Substitutions in a nanobody against PagR

The target is the transcriptional repressor PagR from Peptoniphilus, or possibly one domain of it. The site is a mostly helical surface, bordered by loops and a bit of strand, where hydrophobic side chains lie among charged ones.

Target sequence: MKKKIDKLENTAELLKVMAHPIRLRIVKNLIDNGPANVGSMQAKFHIPQPTVSSHLGKLRRAGILIANRNGTEIYYKVENEFILRLAKTLFKN

Starting nanobody (VHH): EVQLVESGGGLVQPGGSLRLSCAASGFTISEYDVIGWVRRAPGKGEELVARLNIIIGSTSYADSVKGRFTISADISKNTAYLQMNSLRVEDTAVYYCAKGSIFQVIGIGYFQYWGQGTLVTVSS

Predicted starting complex, target first:
């Protein structure tokens, strides 16, 4: 019982963090176009950098995105298998 | 050994159609793959004309070919395709199939595997 409850609580938290239009756009863009930095997503979405950074932080803390440094820039990407399978369902053309 | 083999090139008149095939061998096309078609026209550099993201099915096209070319894949046949319609003389080029991954930067310099190319000649 407790292990099933903990798994459902973790799944519910992942779904709550995904449940925002900007965060869905970020995840879709990273799967669609590969790793990206804050500036490229800000430019593409026409959303202020602090707003994009805040959503990236929420996604990263939840384990949906990982961040890697490349030179002076930080690039984000999706490697989480559950999220990739969910994205196939949510974003499949 | 990992291979991509293009076929379907040839001579065609302006306005005609061709379908290029890219058969993968030595590996199975995975949902994490990105397939690209790159062309090199005589005296010109490489141009990425079409890209397919397998996992979500999204595509992008160069402006020079939008509305005329369609990229697709049949996973059961381990093959990708480029349908080329309304061909023009300026589409004359060697066409290469290339494979990358959603985990890497997507672009000509980042494709990991390339085919040998198939020649498309559009001429009357």
């Amino acid at each position: 019982m407790k292990k099933k409850i903990d798994k459902l609580e973790n799944t519910a938290e992942l779904l709550k963090v995904m449940a925002h239009p900007i965060r869905l756009r970020i995840v879709k863009n990273l799967i669609d176009n590969g790793p990206a930095n804050v500036g490229s997503m800000q430019a593409k979405f026409h959303i202020p950098q602090p707003t994009v950074s805040s959503h990236l932080g929420k996604l990263r803390r939840a384990g949906i995105l990982i961040a890697n440094r490349n030179g002076t820039e930080i690039y984000y990407k999706v490697e989480n298998e559950f999220i990739l399978r969910l994205a196939k369902t949510l974003f499949k053309n | 050994e990992v291979q991509l083999v293009e076929s379907g090139g040839g001579l065609v008149q302006p306005g005609g159609s061709l379908r290029l095939s890219c058969a993968a061998s030595g590996f199975t096309i995975s949902e994490y793959d990105v397939i690209g078609w790159v062309r090199r026209a005589p005296g010109k550099g490489e141009e990425l004309v079409a890209r397919l993201n397998i996992i979500i099915g999204s595509t992008s096209y160069a402006d020079s070919v939008k509305g005329r070319f369609t990229i697709s894949a049949d996973i059961s046949k381990n093959t990708a395709y480029l349908q080329m319609n309304s061909l023009r003389v300026e589409d004359t080029a060697v066409y290469y199939c290339a494979k990358g991954s959603i985990f890497q930067v997507i672009g000509i310099g980042y494709f990991q595997y390339w085919g040998q190319g198939t020649l498309v000649t559009v001429s009357s």

All structures here are computed, and every statement about binding comes from a prediction, not a measurement. Residues are numbered sequentially along each chain, not by an antibody scheme.

In the starting model, CDR1 uses E31 to pair with target K88, and Y32 to reach target E81 and L84. In CDR2, R51, N53 and S58 hydrogen bond to the target's I31 to N33 stretch, while I55 and I56 lie against a patch that includes target I31, L84 and F91. CDR3 sets F103 against target E79 and L84, and I106 against target N33. Each step is made on the best design so far, called the baseline, and compared with it.

1. Y32N/N53R/S58N ranks far worse than the starting design. All three original side chains make hydrogen bonds: Y32 to target E81, N53 to the backbone of target I31 and D32, and S58 to target D32. The variant cannot be placed reliably, so its contacts are unknown. A long arginine may not fit so close to the target backbone, but its effect cannot be separated from the other two.

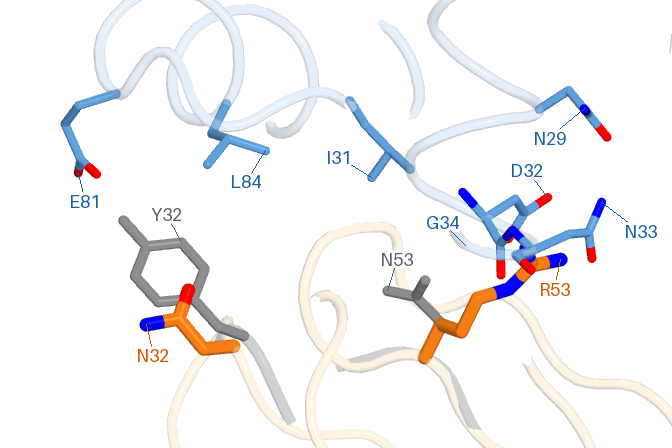
N53R and Y32N laid onto the starting pose near target I31, D32, E81 and L84, with old side chains in gray, new ones in orange and target residues in blue. Dashes in these pictures mark polar contacts in a single prediction; a bond that most other predictions lack is treated as absent in the text.

2. With Y32R/F103I, the modelled interaction gets much weaker. The pair removes two aromatic rings that both rest on target L84, along with the tyrosine's hydrogen bond to target E81. No dependable pose emerges. Arginine might seem a good partner for that glutamate, but any such benefit is plausibly outweighed by the lost cover over the leucine.

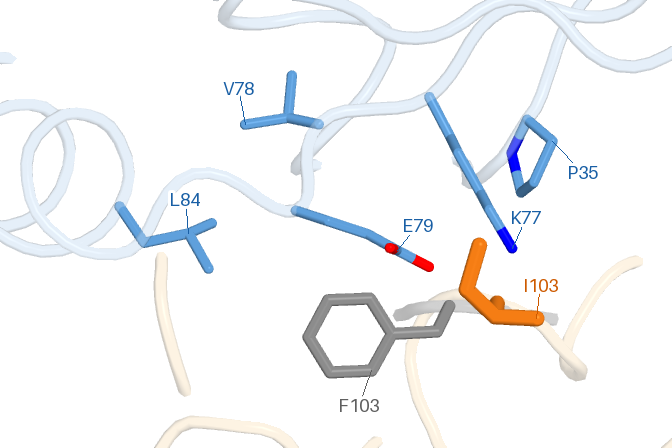
F103I laid onto the starting pose, beside target K77, V78, E79 and L84.

3. N53V/I55L is expected to be a stronger binder and becomes the baseline. At binder position 53, valine gives up the hydrogen bonds to the backbone of target I31 and D32 and sits against those residues instead. L55 keeps the isoleucine's partners, target L84 and K88. Elsewhere, binder I106 gains contact with target G34, and binder I56 loses target D32. A buried amide has to repay the cost of shedding water, so a small nonpolar group may be the better bargain, though the shape of leucine could equally be responsible.

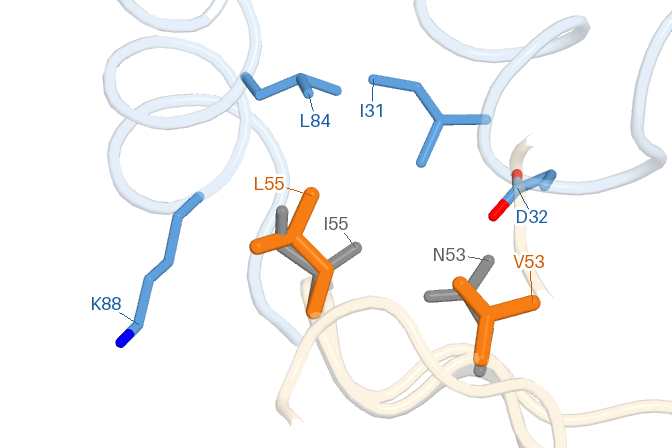
N53V and I55L with target I31, D32, L84 and K88.

4. L55E/G57Y ranks far below the new baseline. Binder L55 lies against target L84 and K88, whereas G57 has no consistent contact in this design. The variant has no trustworthy pose. Glutamate could in principle pair with the lysine, but it would also put a charge against a leucine, and tyrosine may strain a CDR2 turn that suits glycine. Either could explain the loss.

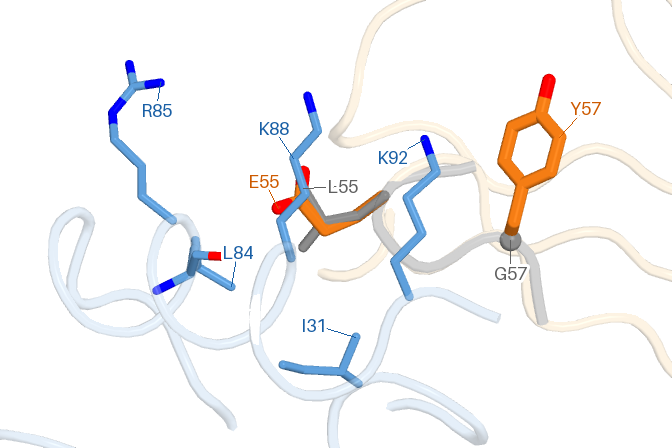
L55E and G57Y superimposed on the baseline pose, near target I31, L84, K88 and K92.

5. V53Y alone makes the modelled interaction much weaker. Valine fits directly against target I31 and D32, and with tyrosine the model no longer settles on a binding arrangement. Since this is a single substitution, the loss belongs to binder position 53. The likely reason is that a space suited to valine or asparagine cannot hold a large ring.

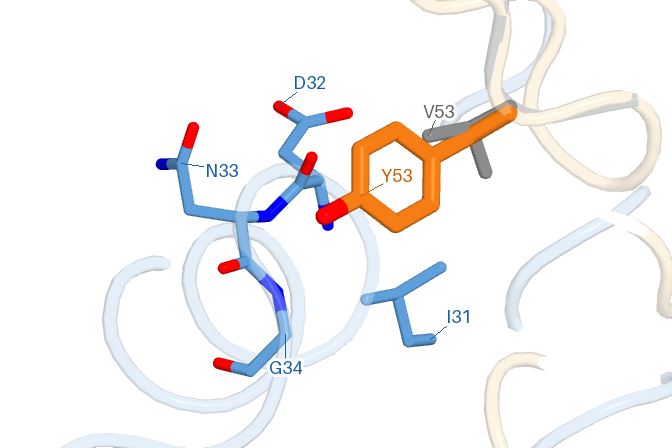
V53Y placed on the baseline pose, next to target I31, D32, N33 and G34.

6. E31Q/L55F/I56Y is expected to be a far weaker binder. In the baseline, binder E31 forms a salt bridge with target K88, L55 covers target L84 and K88, and I56 meets target I31 and F91. The variant removes the charge and puts two aromatic rings side by side where aliphatic groups were. Crowding is a reasonable guess, but the pose is too uncertain to show it.

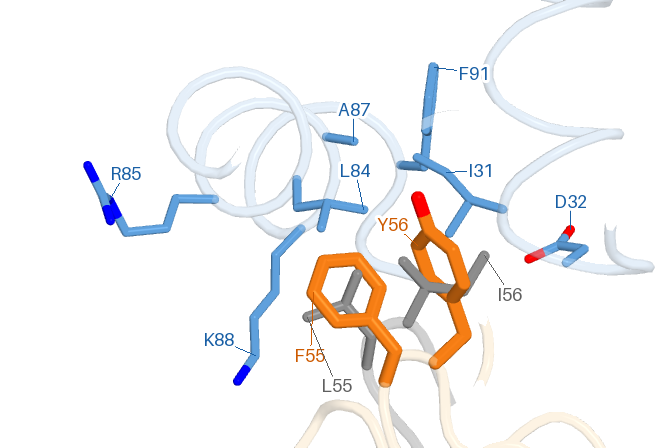
L55F and I56Y with target I31, L84, A87, K88 and F91.

7. Y32H/V53N/I102L ranks worse. Binder H32 still touches target L84 but lacks the hydrogen bond to target E81. N53 trades the valine's packing for a hydrogen bond to the backbone of target I31, and L102, like the isoleucine before it, only grazes the target. The side effects of step 3 also reverse, with binder I56 regaining target D32 and I106 losing target G34, while binder E31 adds packing against target K88. This fits a preference for valine at 53 without isolating it.

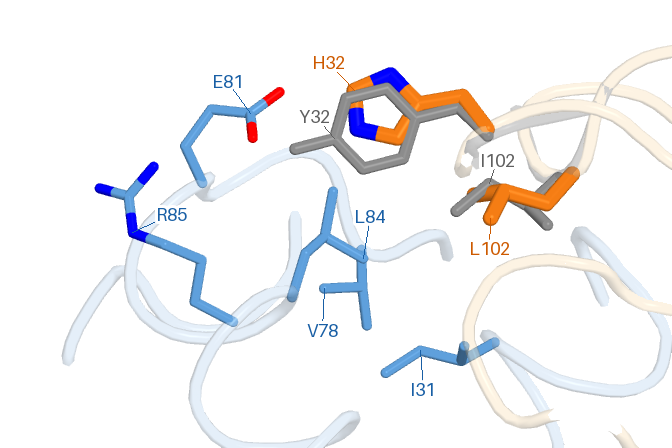
Y32H and I102L among target I31, V78, E81 and L84.

8. The modelled interaction gets far weaker with G57L/F103D/Q104L. Of the three original residues, only F103 is firmly engaged, lying on target E79 and L84; Q104 brushes target G34 and P35, and G57 has no lasting partner. The variant's placement is unreliable. Aspartate would remove the ring and bring a negative charge near target E79, which makes it the chief suspect, although the two leucines may contribute.

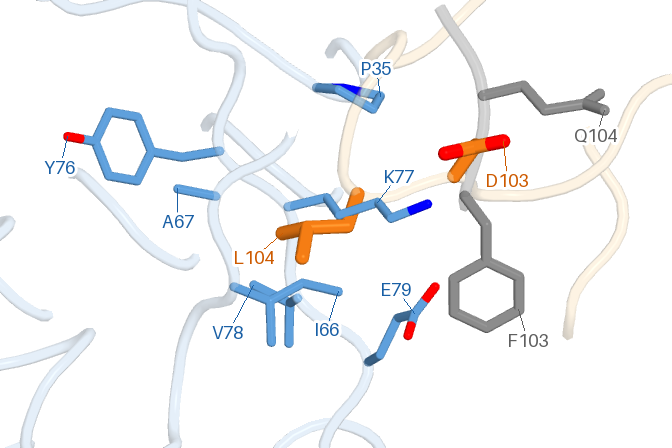
F103D and Q104L overlaid on the baseline pose, near target P35, K77, V78 and E79.

9. Y32K/R51W ranks much worse. Binder R51 hydrogen bonds to target N33 and the backbone of target D32, and a rigid tryptophan is unlikely to reproduce the reach and multiple donors of arginine. Lysine at binder position 32 also removes the ring that rests on target L84. With no credible pose, the blame cannot be divided.

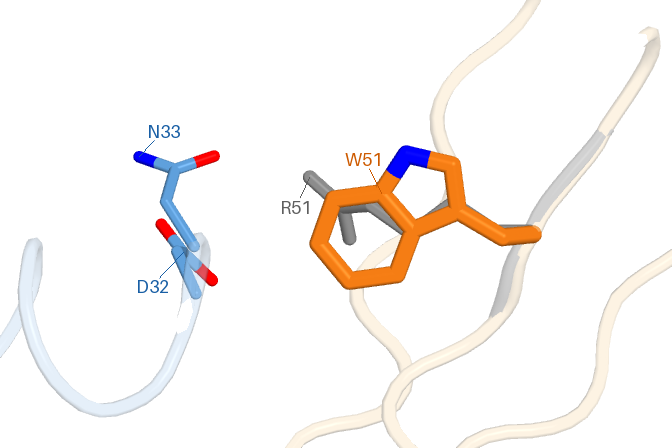
R51W laid onto the baseline pose beside target D32 and N33.

10. I56W by itself is expected to give a much weaker binder. The isoleucine nestles against target I31 and F91, while its backbone hydrogen bonds to the backbone of target N93. The tryptophan variant cannot be positioned with confidence. Hydrophobicity alone is evidently not enough here, and the indole is probably too large for the space.

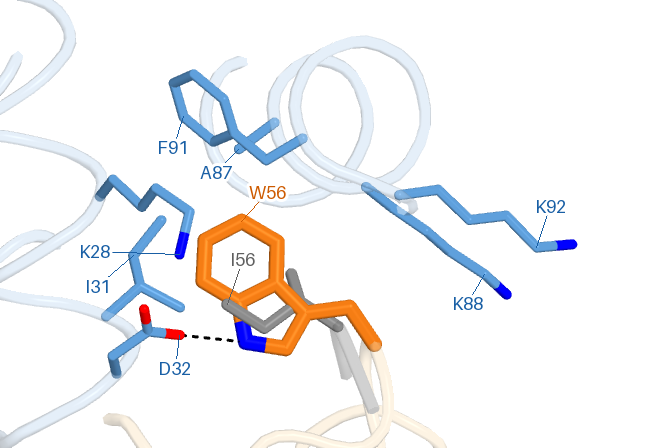
I56W with target K28, I31, A87, K88 and F91.

11. Q104N ranks about the same, so the baseline keeps glutamine. Either amide only skims target G34 and P35. A hydrogen bond appears between the backbone of binder F103 and target K77, a reminder that an extra contact in a model need not improve its standing.

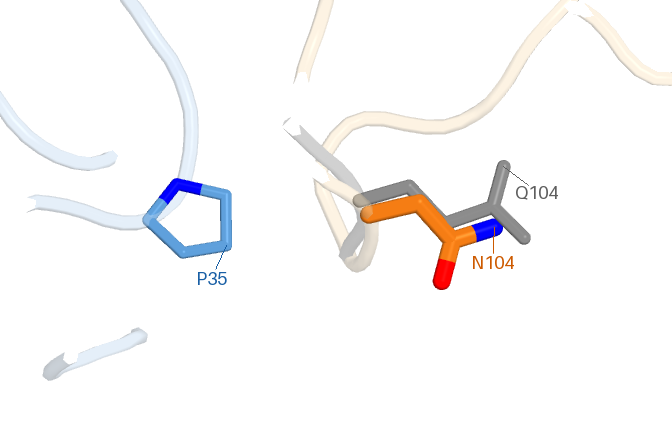
Q104N next to target P35.

12. With E31D/I56L/Q104T, the modelled interaction gets stronger, and all three are carried forward. Binder D31 keeps the salt bridge to target K88 and now also packs against that lysine. L56 retains target I31 and F91 and the backbone bond to target N93, and it adds target A87. T104 stays at the fringe, by target G34 and P35. The new contacts suggest a closer fit at 31 or 56, where the chemistry is conserved and the shape changes, but none of the three is tested alone.

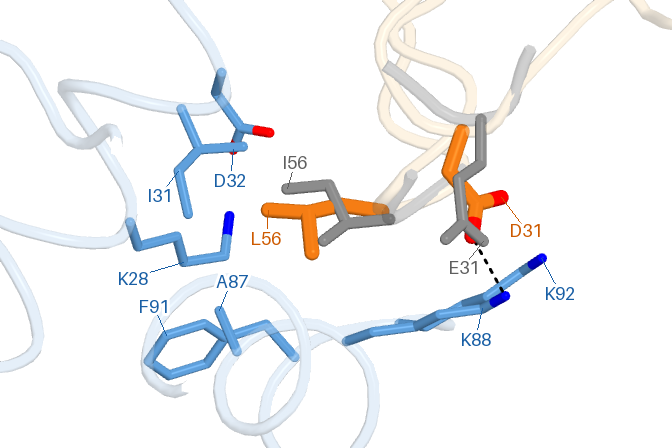
E31D and I56L with target I31, A87, K88 and F91.

13. V105P ranks better and joins the baseline. Proline, like valine, makes only glancing contact with target P35. The model even loses the hydrogen bond from binder R51 to target N33 and the contact of binder I106 with target G34, so the contacts do not explain the gain. One possibility is that proline, by restricting the backbone, holds CDR3 in a useful shape.

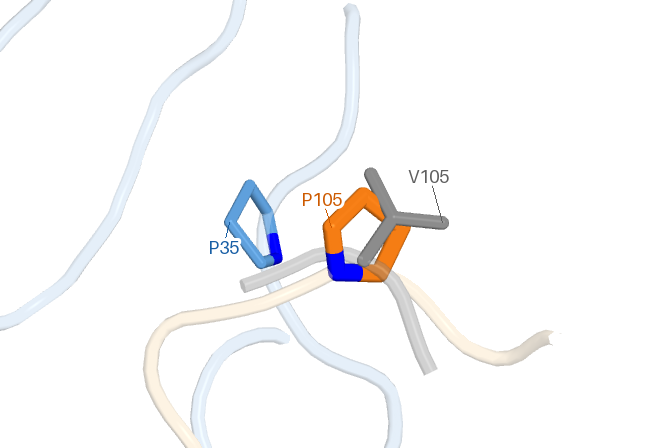
V105P beside target P35.

14. Y32L leaves the modelled interaction about as strong as before and is not kept. Tyrosine hydrogen bonds to target E81 and rests on target L84, whereas leucine loses the bond and hardly reaches L84. Those contacts apparently matter less than they seem to. The earlier losses involving binder position 32 may therefore owe much to the accompanying substitutions, though polar replacements need not behave like leucine.

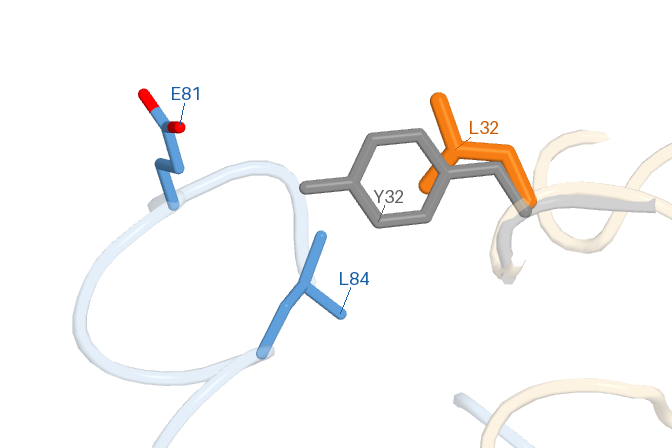
Y32L with target E81 and L84.

15. F103I, now on its own, is expected to be a far weaker binder. Phenylalanine lies against target E79 and L84, while isoleucine only brushes target P35, K77, V78 and E79 and no longer reaches L84. Binder L56 also loses target A87. The length and flat face of the ring seem to be what this spot needs, and the same substitution could account for much of the loss in step 2.

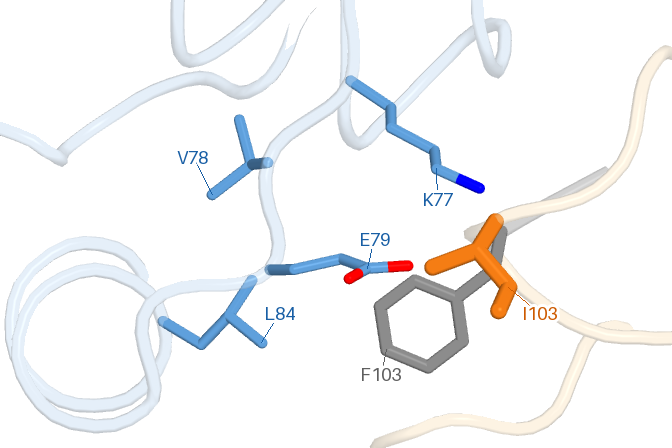
F103I with target K77, V78, E79 and L84.

16. D31P/Y32L ranks far worse. The baseline's D31 holds target K88 through both packing and a salt bridge, and the variant yields no reliable pose. Because Y32L alone changes little on this same baseline, the result points to D31P, at least in this pairing. Proline removes the charge and may also distort CDR1, and the two effects cannot be told apart.

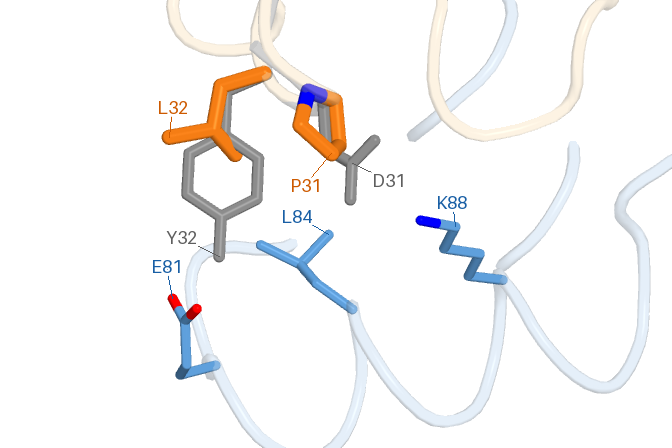
D31P and Y32L superimposed on the baseline pose, near target E81, L84 and K88.

17. Y32L/I106A ranks level with the baseline, which stays unchanged. Binder L32 again has only a faint contact with target L84. I106 leans on target N33, whereas A106 makes a backbone-to-backbone hydrogen bond with it. The larger side chain appears dispensable, perhaps because that bond compensates.

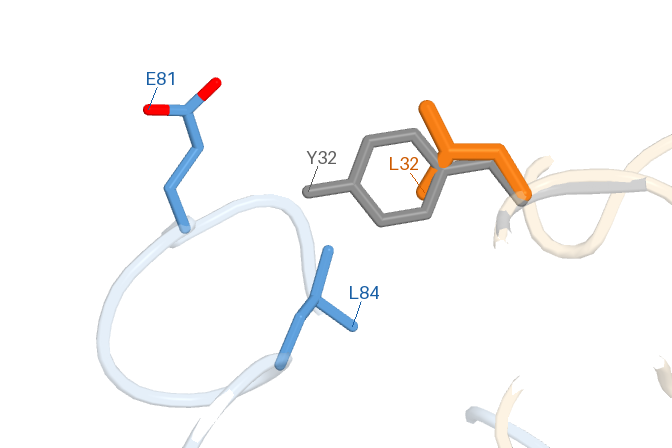
Y32L, from the pair with I106A, near target E81 and L84.

18. Y32T/V53Y/T104I makes the modelled interaction far weaker. In the baseline, binder Y32 meets target E81 and L84, V53 sits on target D32, and T104 is marginal. The variant's contacts cannot be read from its uncertain pose. V53Y causes a large loss by itself in step 5, so it is the simplest explanation, though the other two are not cleared.

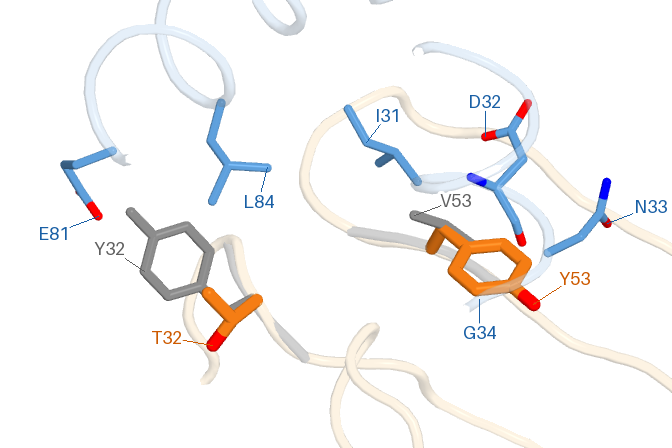
V53Y and Y32T laid onto the baseline pose, near target I31, D32, E81 and L84.

The best design overall is the one from step 13, which carries E31D/N53V/I55L/I56L/Q104T/V105P. It ranks far better than the start, and its interface is predicted with confidence.

Final sequence: EVQLVESGGGLVQPGGSLRLSCAASGFTISDYDVIGWVRRAPGKGEELVARLVILLGSTSYADSVKGRFTISADISKNTAYLQMNSLRVEDTAVYYCAKGSIFTPIGIGYFQYWGQGTLVTVSS

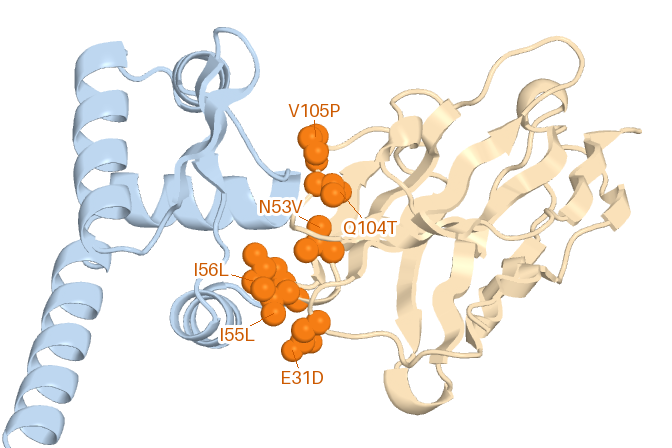
The whole final complex, with the target in pale blue, the binder in pale orange and the side chains that differ from the start as orange spheres.

For this target, the predictions favor a binder that covers the hydrophobic patch of target I31, L84, A87 and F91 with closely fitting side chains. In CDR2 that means leucines at 55 and 56, plus a small residue such as valine at 53 against target D32. In CDR3 it means phenylalanine at 103 over target E79 and L84, with I102 also resting on that leucine. Proline at binder position 105 is favored despite having little contact.

Around this core, the best model has an acidic residue at binder position 31 paired with target K88, and hydrogen bonds from binder R51 and S58 to target D32, although none of these three is varied alone. There is some freedom elsewhere in the binder: leucine at 32, asparagine at 104 and alanine at 106 are all tolerated.

The clearest things to avoid in the binder are large aromatics at 53 or 56, trading the ring at 103 for isoleucine, and proline at 31. Negative charges at 55 or 103 and tryptophan at 51 also appear only in designs predicted to be much weaker, though always alongside other substitutions.